# A minibinder against a nucleotidyl transferase domain

Our target is a polymerase nucleotidyl transferase domain-containing protein, possibly just one domain of it. The site combines a helix, carrying both nonpolar side chains and arginines, with neighbouring strands and loops.

Here is the target: MPTDTLLDRFLTGLAPLAPVAVWAHGSLAGGDYREGRSDLDLIAVLDHPITARTVWRVALLHARLRAEPLADRLHCTYLTPDTAAGAERRHLTWAHERLFARPVTPVTRSELHTFGRVLHGAPPADVLPPVPDGELAAFVVRDQRDFWRPAVDRAALWERDVWVDLGLLTFARATVTLREGRLISKREALEALPGLGAPVEVVEDVRSRRYGDPAPPAEGWTARRARLTRDYLGAAIDALVARDG

And here is our 64-residue starting binder: MKEDYKPIYIAEVPSEGWKLVIGVNKDGEAVASVKSSGEKLSEESVVSLGQKFDEFEKRAKEAQ

Here is the predicted structure of the unmutated complex.
């Protein structure tokens, strides 16, 4: 209910910008959406250039939505049809209470084509070109090699719940995408992790945070979890890059 | 914002904890930095901000 209310308010507030399409991707579209825990991942397609006035109107829209439940989880990237196909083109994005420029990744484009949810207007296939499997696989390897592997070397990050959760889930999703060509949910990623050699204690910790009611961590657990996670991911990402890069 | 950009418009409502900076990055792309206390902007502030933005656009067109 709060999710539907926020989406309705967003679409109403966006209407003066005359979007030709609004889509959901991520868990809201693909399944395993957890109200209050999952982000709302949206794409809006505007049939006009992104001008200073566009940025102003989008900023005001999101500022006015701040009072709505779940608004802090709303992410939206604003495309135009003539720039939507550019794999390296960066687009105006609202996330984390900021507007910045970000590309729409091959993962996101694949999600849109495979299970994108149409909230308004044209479906993704009418606007976005297909994503060849080679592009998706190459991106997934680069993301592991260039973002996640260096992050493993920054020990302090891994004391944070969000880094442990995202690092493990992303690695599992990357592995399944490379081996099977499939886009899997966070639930499926968690189910795959033990078979991929992830430390069972850490997998259960992540599961508790996503689906259960986690207790405060025991003394020393945060540091032990960080060590276990970094040791696993360092080796596992190196192997992934060697095999598929 | 983590990338360099040139500000072109700044709007603030300090009493309501809101600030917007619109700029252009080195690639000519529009970007913005928004800070908010989480408070809803008053209707008076929304109207005033709209009027200030309209004046900014007028001045920008006159400078071309």
């Amino acid at each position: 209910m709060p999710t539907d209310t926020l989406l309705d308010r967003f679409l109403t507030g966006l209407a003066p910008l005359a979007p030709v399409a609004v889509w959901a991707h991520g868990s809201l579209a693909g399944g395993d959406y957890r109200e209050g825990r999952s982000d709302l991942d949206l794409i809006a397609v505007l049939d006009h250039p992104i001008t200073a006035r566009t940025v102003w109107r989008v900023a005001l829209l999101h500022a006015r939505l701040r009072a709505e439940p779940l608004a802090d989880r709303l992410h939206c990237t604003y495309l135009t049809p003539d720039t939507a196909a550019g794999a390296e083109r960066r687009h105006l994005t609202w996330a984390h209470e900021r507007l910045f420029a970000r590309p729409v990744t091959p993962v996101t484009r694949s999600e849109l084509h495979t299970f994108g949810r149409v909230l308004h207007g044209a479906p993704p296939a009418d606007v976005l070109p297909p994503v060849p499997d080679g592009e998706l696989a190459a991106f997934v390897v680069r993301d592991q090699r260039d973002f996640w592997r260096p992050a493993v070397d920054r020990a302090a990050l891994w004391e944070r719940d969000v880094w442990v959760d995202l690092g493990l889930l992303t690695f599992a999703r990357a592995t399944v995408t490379l081996r099977e060509g499939r886009l899997i949910s966070k639930r499926e990623a968690l189910e795959a992790l033990p078979g991929l050699g992830a430390p069972v204690e850490v997998v259960e910790d992540v599961r508790s945070r996503r689906y259960g009611d986690p207790a405060p961590p025991a003394e020393g657990w945060t540091a032990r979890r960080a060590r276990l996670t970094r040791d696993y991911l360092g080796a596992a990402i190196d192997a992934l890059v060697a095999r598929d890069g | 914002m983590k990338e360099d950009y040139k500000p072109i418009y700044i709007a603030e409502v300090p009493s309501e904890g809101w600030k917007l900076v619109i700029g252009v990055n080195k690639d000519g792309e529009a970007v913005a930095s928004v800070k908010s206390s989480g408070e809803k902007l008053s209707e008076e502030s929304v109207v005033s901000l709209g009027q200030k933005f309209d004046e900014f656009e007028k001045r920008a067109k006159e400078a071309q």

Every structure and every effect on binding here comes from a computational prediction, and none is measured. Each variant is made from, and compared with, the best design so far, which I call the reference.

## Along the target's helix and strands

We begin with L49F. Leu49, in the binder's helix, rests against the target's Trp56. In this model, the mutation appears to leave the binder worse at binding. The variant has no reliable placement, so we can only guess that the rigid ring fits poorly.

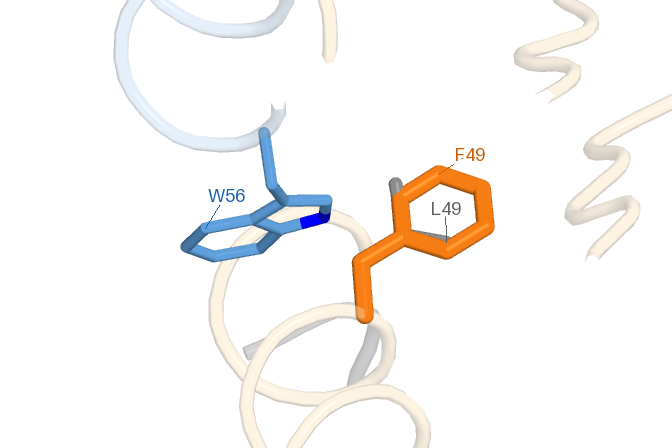
Here is L49F, with the old side chain gray, the new one orange and target Trp56 blue. Dashes in these pictures mark polar contacts in a single prediction; only those that persist from model to model count as bonds in the text.

L49R replaces the same leucine beside target Trp56 with arginine. Incorporating it is predicted to reduce affinity. Again the placement is uncertain, but together these variants suggest that the position prefers a modest aliphatic side chain.

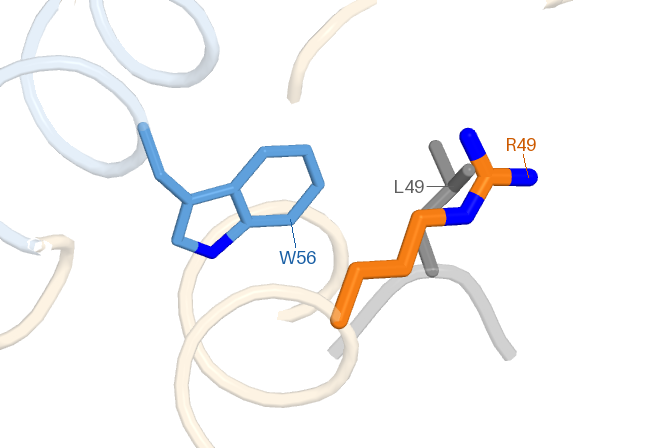
L49R is laid onto the earlier design's pose beside target Trp56.

Now consider A30L, on the binder's third strand, where alanine only grazes target Ile50, Val55 and Leu92. Predicted binding is greatly enhanced, and this becomes the reference. Leucine settles against target Thr51 and Val55, probably filling space that a methyl group leaves open and burying more nonpolar surface.

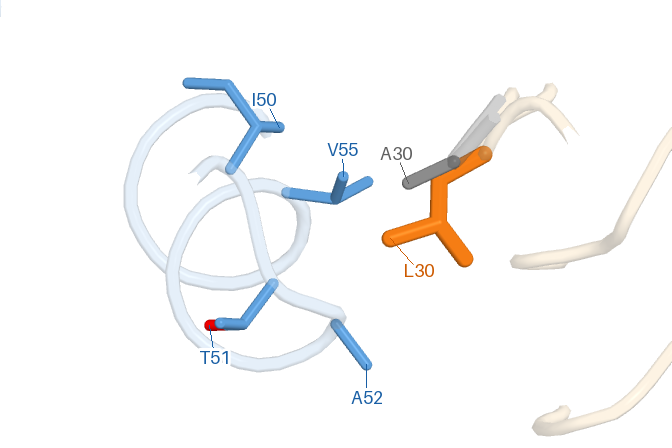
A30L is shown with target Ile50, Thr51, Ala52 and Val55.

V46A shortens a valine in the binder's helix that leans on target Arg64. This binder is computed to underperform the reference. Alanine only brushes target Leu60 and Arg64. Arginine's hydrocarbon stem is a useful packing surface, and alanine seems too short to use it.

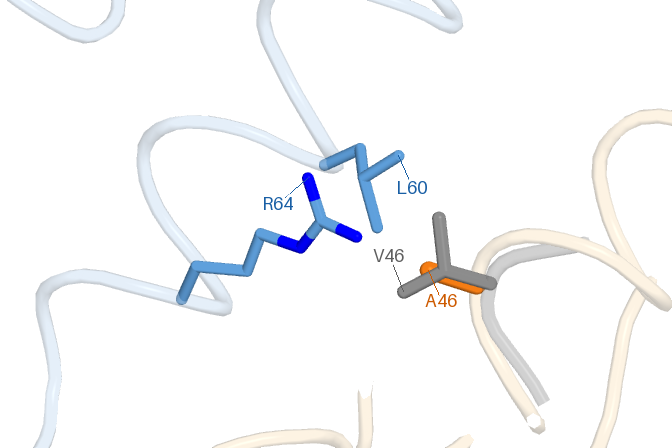
V46A is shown with target Leu60 and Arg64.

Y9F removes the hydroxyl from a tyrosine on the binder's first strand, in light contact with target Trp56. In the model, it appears to leave the binder better at binding, so we carry it forward. The ring now lies against Trp56, perhaps because it no longer has a hydroxyl to accommodate.

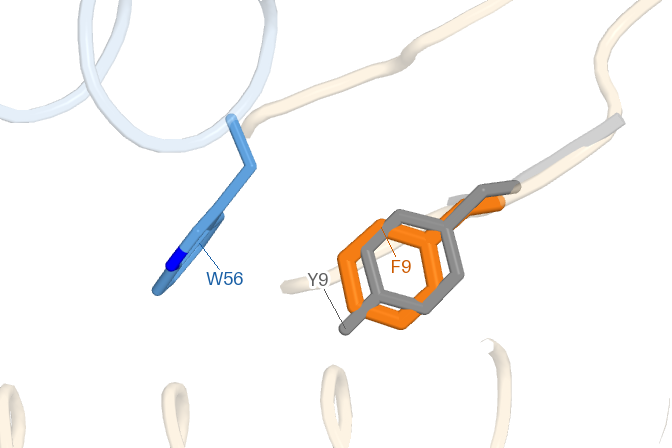
Y9F appears beside target Trp56.

V34L enlarges a third-strand valine that touches target Ala63 and Trp94 and hydrogen-bonds, backbone to backbone, with target Glu97. Incorporating it is expected to reduce affinity. Leucine keeps the packing, and binder Ser36 gains a hydrogen bond to target Arg66, but the backbone bond disappears. Valine's branching near the backbone suits strands, so leucine may disturb the pairing.

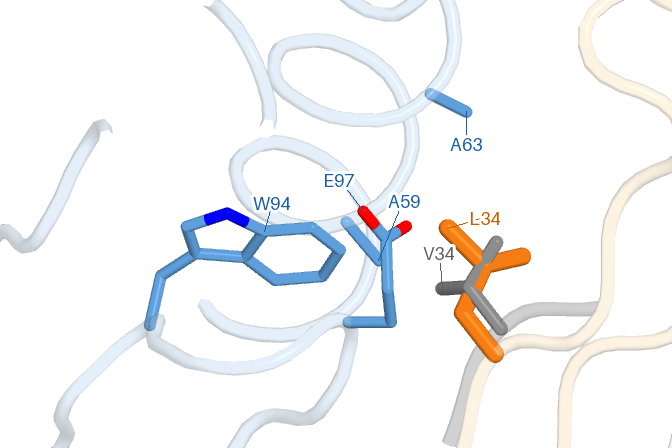
V34L is shown with target Ala59, Ala63, Trp94 and Glu97.

Next we examine L20F, on the binder's second strand, where leucine meets target Trp56 and Ala59. Modelled binding is greatly enhanced, giving us a new reference. Phenylalanine spans target Trp56, Leu60 and Ala63. Binder Trp18 shifts from target Leu60 to Arg66, and binder Val34 picks up target Ala59. The broader ring plausibly covers this nonpolar face of the helix more completely.

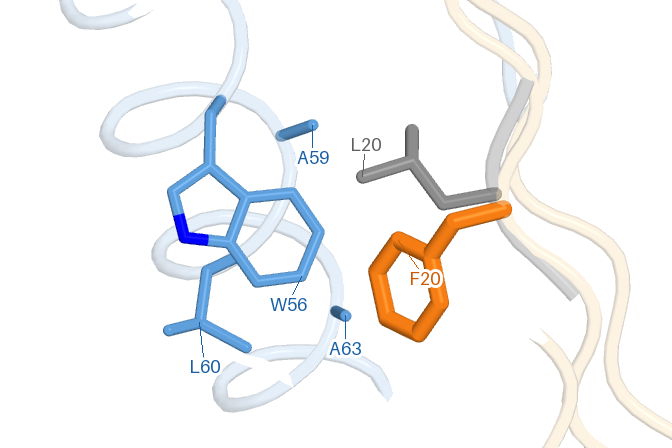
L20F is shown with target Trp56, Ala59, Leu60 and Ala63.

## Around the target's Arg53

E57W replaces a glutamate in the binder's helix that lies against target Arg53 and forms a salt bridge with it. This binder is predicted to underperform the reference by a wide margin. No dependable complex emerges, though trading a complementary charge for a bulky ring is a plausible cause.

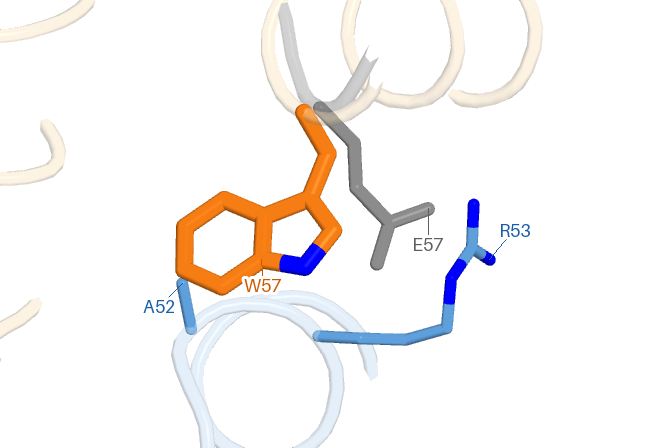
E57W is laid onto the earlier design's pose near target Ala52 and Arg53.

One turn away, F53K changes the binder's Phe53, which nestles against target Ala52, Arg53 and Trp56. In this model, the mutation appears to leave the binder far worse at binding. Lysine still touches Arg53 and Trp56, but brings its positive charge close to the arginine's. Binder Leu49 and Phe56 gain contacts, while binder Leu30, Val34 and Val46 lose some. Repulsion and the missing ring probably unsettle the wider interface.

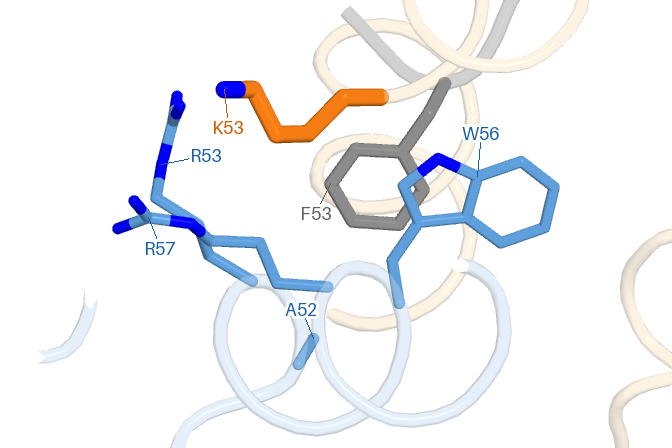
F53K is shown with target Ala52, Arg53, Trp56 and Arg57.

## The polar rim

M1H alters the binder's first residue, which only skims target Arg98. Incorporating it is predicted to leave affinity about the same. Histidine skims Arg98 too, and binder Glu3 gains a salt bridge with target Arg90, apparently of little consequence.

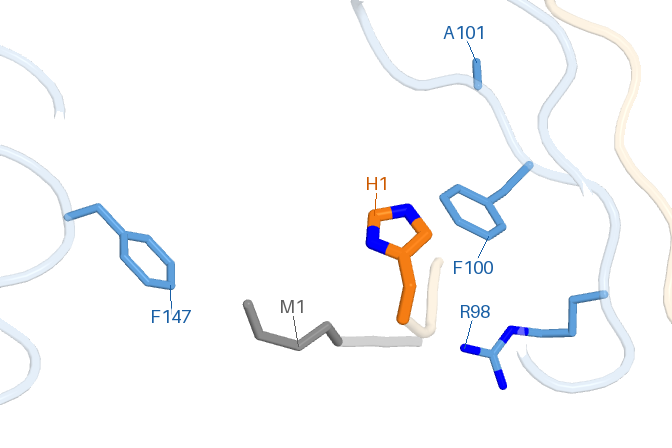
M1H is shown with target Arg98, Phe100, Ala101 and Phe147.

Now take K35Q, at a third-strand lysine in glancing contact with target Glu97. Computed binding is essentially unaffected. Glutamine makes no lasting contact, and binder Val34 loses its packing against target Ala59. Despite the opposite charges, the lysine probably contributes little.

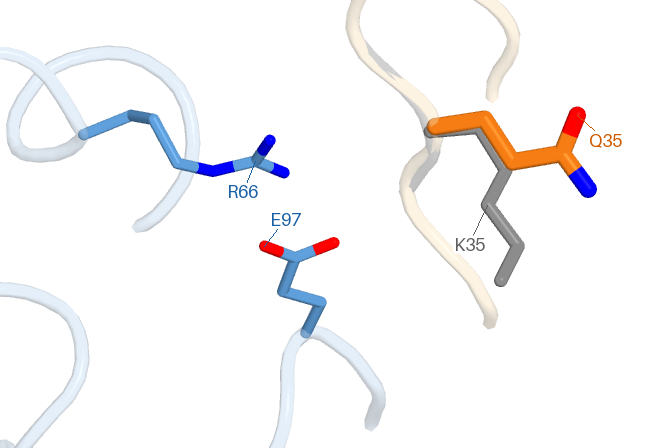
K35Q appears with target Arg66 and Glu97.

E29D shortens a third-strand glutamate that touches target Arg90 and Ala101 and pairs with the arginine's charge. This binder roughly matches the reference in the prediction. Aspartate preserves those interactions, which likely explains the tolerance, although binder Asp27 trades its salt bridge with Arg90 for simple packing.

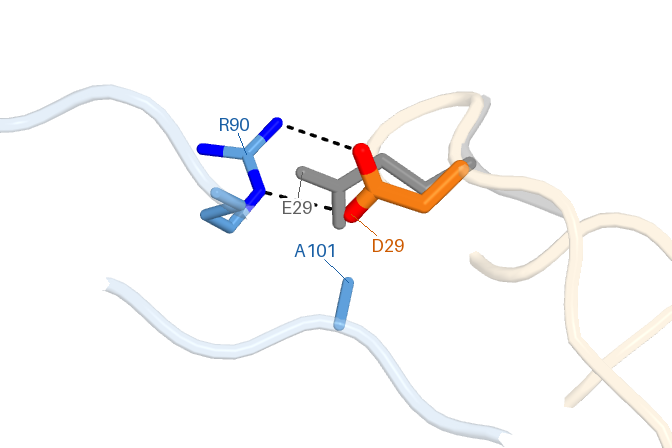
E29D appears with target Arg90 and Ala101.

D54Q neutralizes an aspartate in the binder's helix that forms a salt bridge with target Arg53. In the model, it appears to leave the binder no better or worse at binding. Glutamine has no persistent partner on the target. Perhaps the bridge is dispensable because binder Glu57 also pairs with that arginine.

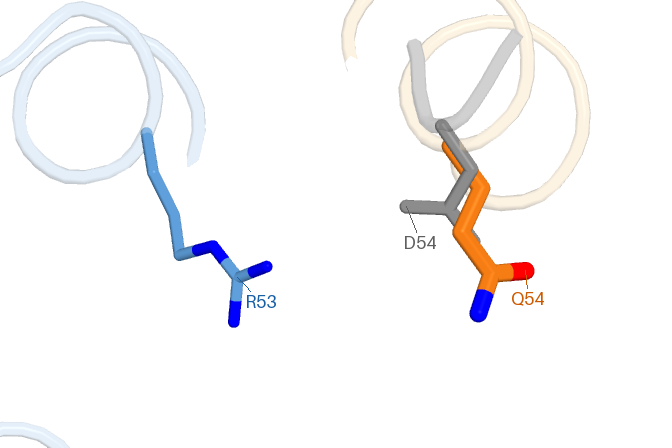
D54Q is shown beside target Arg53.

## The binder's sheet and amino terminus

A32R changes a third-strand alanine that sits against target Leu99 and shares a backbone hydrogen bond with it. Incorporating it is expected to reduce affinity sharply. The variant cannot be placed with confidence. My inference is that a long, charged side chain has no room where the strands meet.

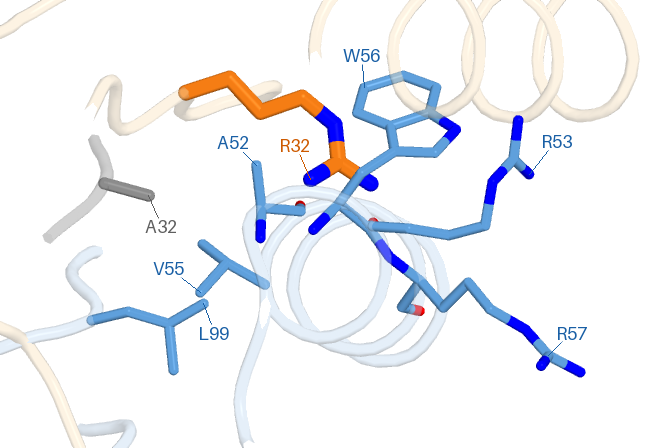
A32R is laid onto the earlier design's pose with target Ala52, Arg53, Val55, Trp56, Arg57 and Leu99.

Here we examine I22F, on the binder's second strand, where isoleucine contacts target Val55 and Trp56. Predicted binding is diminished. Phenylalanine keeps those partners and adds target Ala59, while binder Glu3 replaces Asp27 in a salt bridge with target Arg90. These contacts don't explain the loss, though the ring may be crowded.

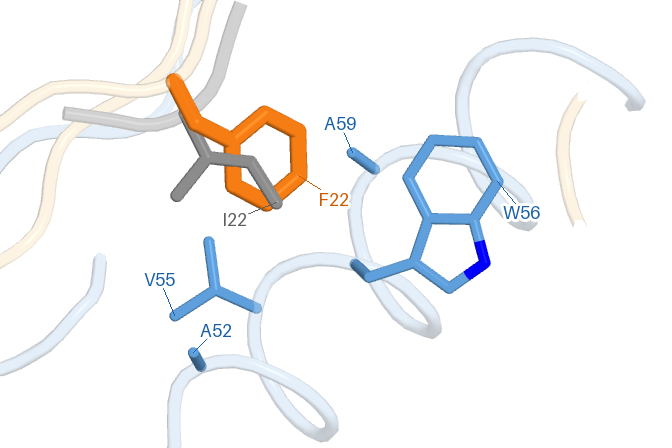
I22F is shown with target Ala52, Val55, Trp56 and Ala59.

M1A trims the binder's terminal methionine, which hardly reaches target Arg98. This binder is computed to be about level with the reference. Alanine makes the same faint contact, suggesting again that this side chain matters little.

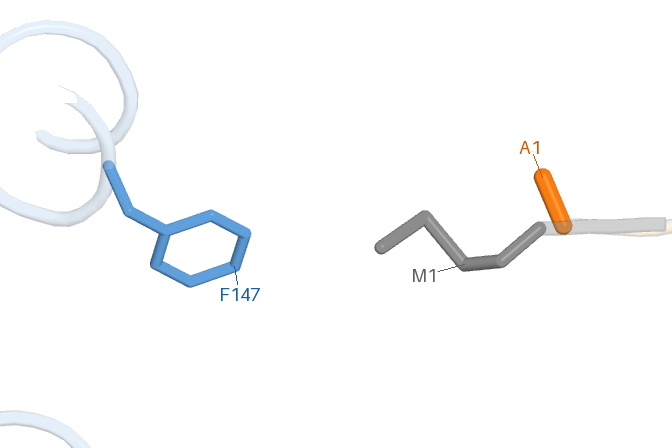
M1A appears with target Phe147.

F9W enlarges the binder's first-strand ring lying against target Trp56. In this model, binding appears no better or worse, so phenylalanine stays. Tryptophan keeps the contact, while binder Phe20 loses touch with target Leu60. Either ring seems able to cover Trp56, with no evident reward for extra size.

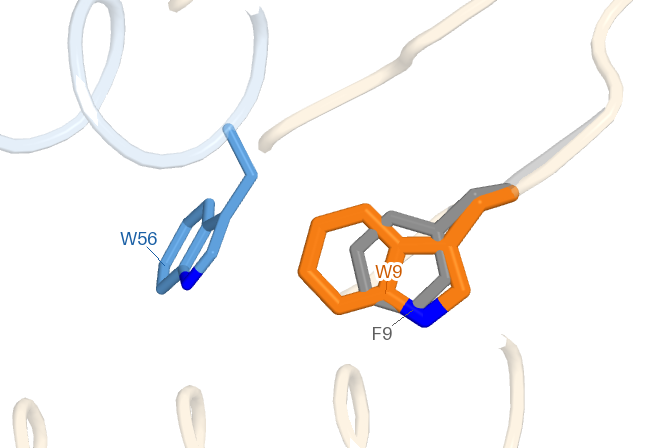
F9W is shown beside target Trp56.

## The interface as a whole

The best design carries A30L, Y9F and L20F. It is predicted to bind far better than the start, and its interface is modelled with confidence.

Here is its sequence: MKEDYKPIFIAEVPSEGWKFVIGVNKDGELVASVKSSGEKLSEESVVSLGQKFDEFEKRAKEAQ

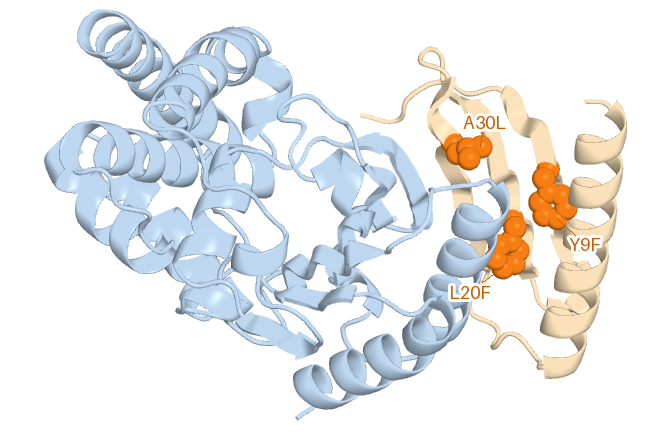
The whole final complex shows the target in pale blue and the binder in pale orange, with side chains that differ from the start as orange spheres.

So what does this target want? The predictions favor a fitted nonpolar cover over its helix, centred on target Trp56. On the binder, that means phenylalanine at 20 and 53, phenylalanine or tryptophan at 9, and medium-sized aliphatic side chains at Ile22, Leu30, Val46 and Leu49. They also favor backbone pairing with target Glu97 and Leu99, supported by the binder's compact Val34 and Ala32.

Charge matters selectively. The predictions favor keeping binder Glu57 opposite target Arg53, but tolerate the mutations tried at binder positions 1, 29, 35 and 54. What they suggest avoiding in the binder is positive charge at 32, 49 or 53, alanine at 30 or 46, and extra bulk at 22, 34, 49 or 57.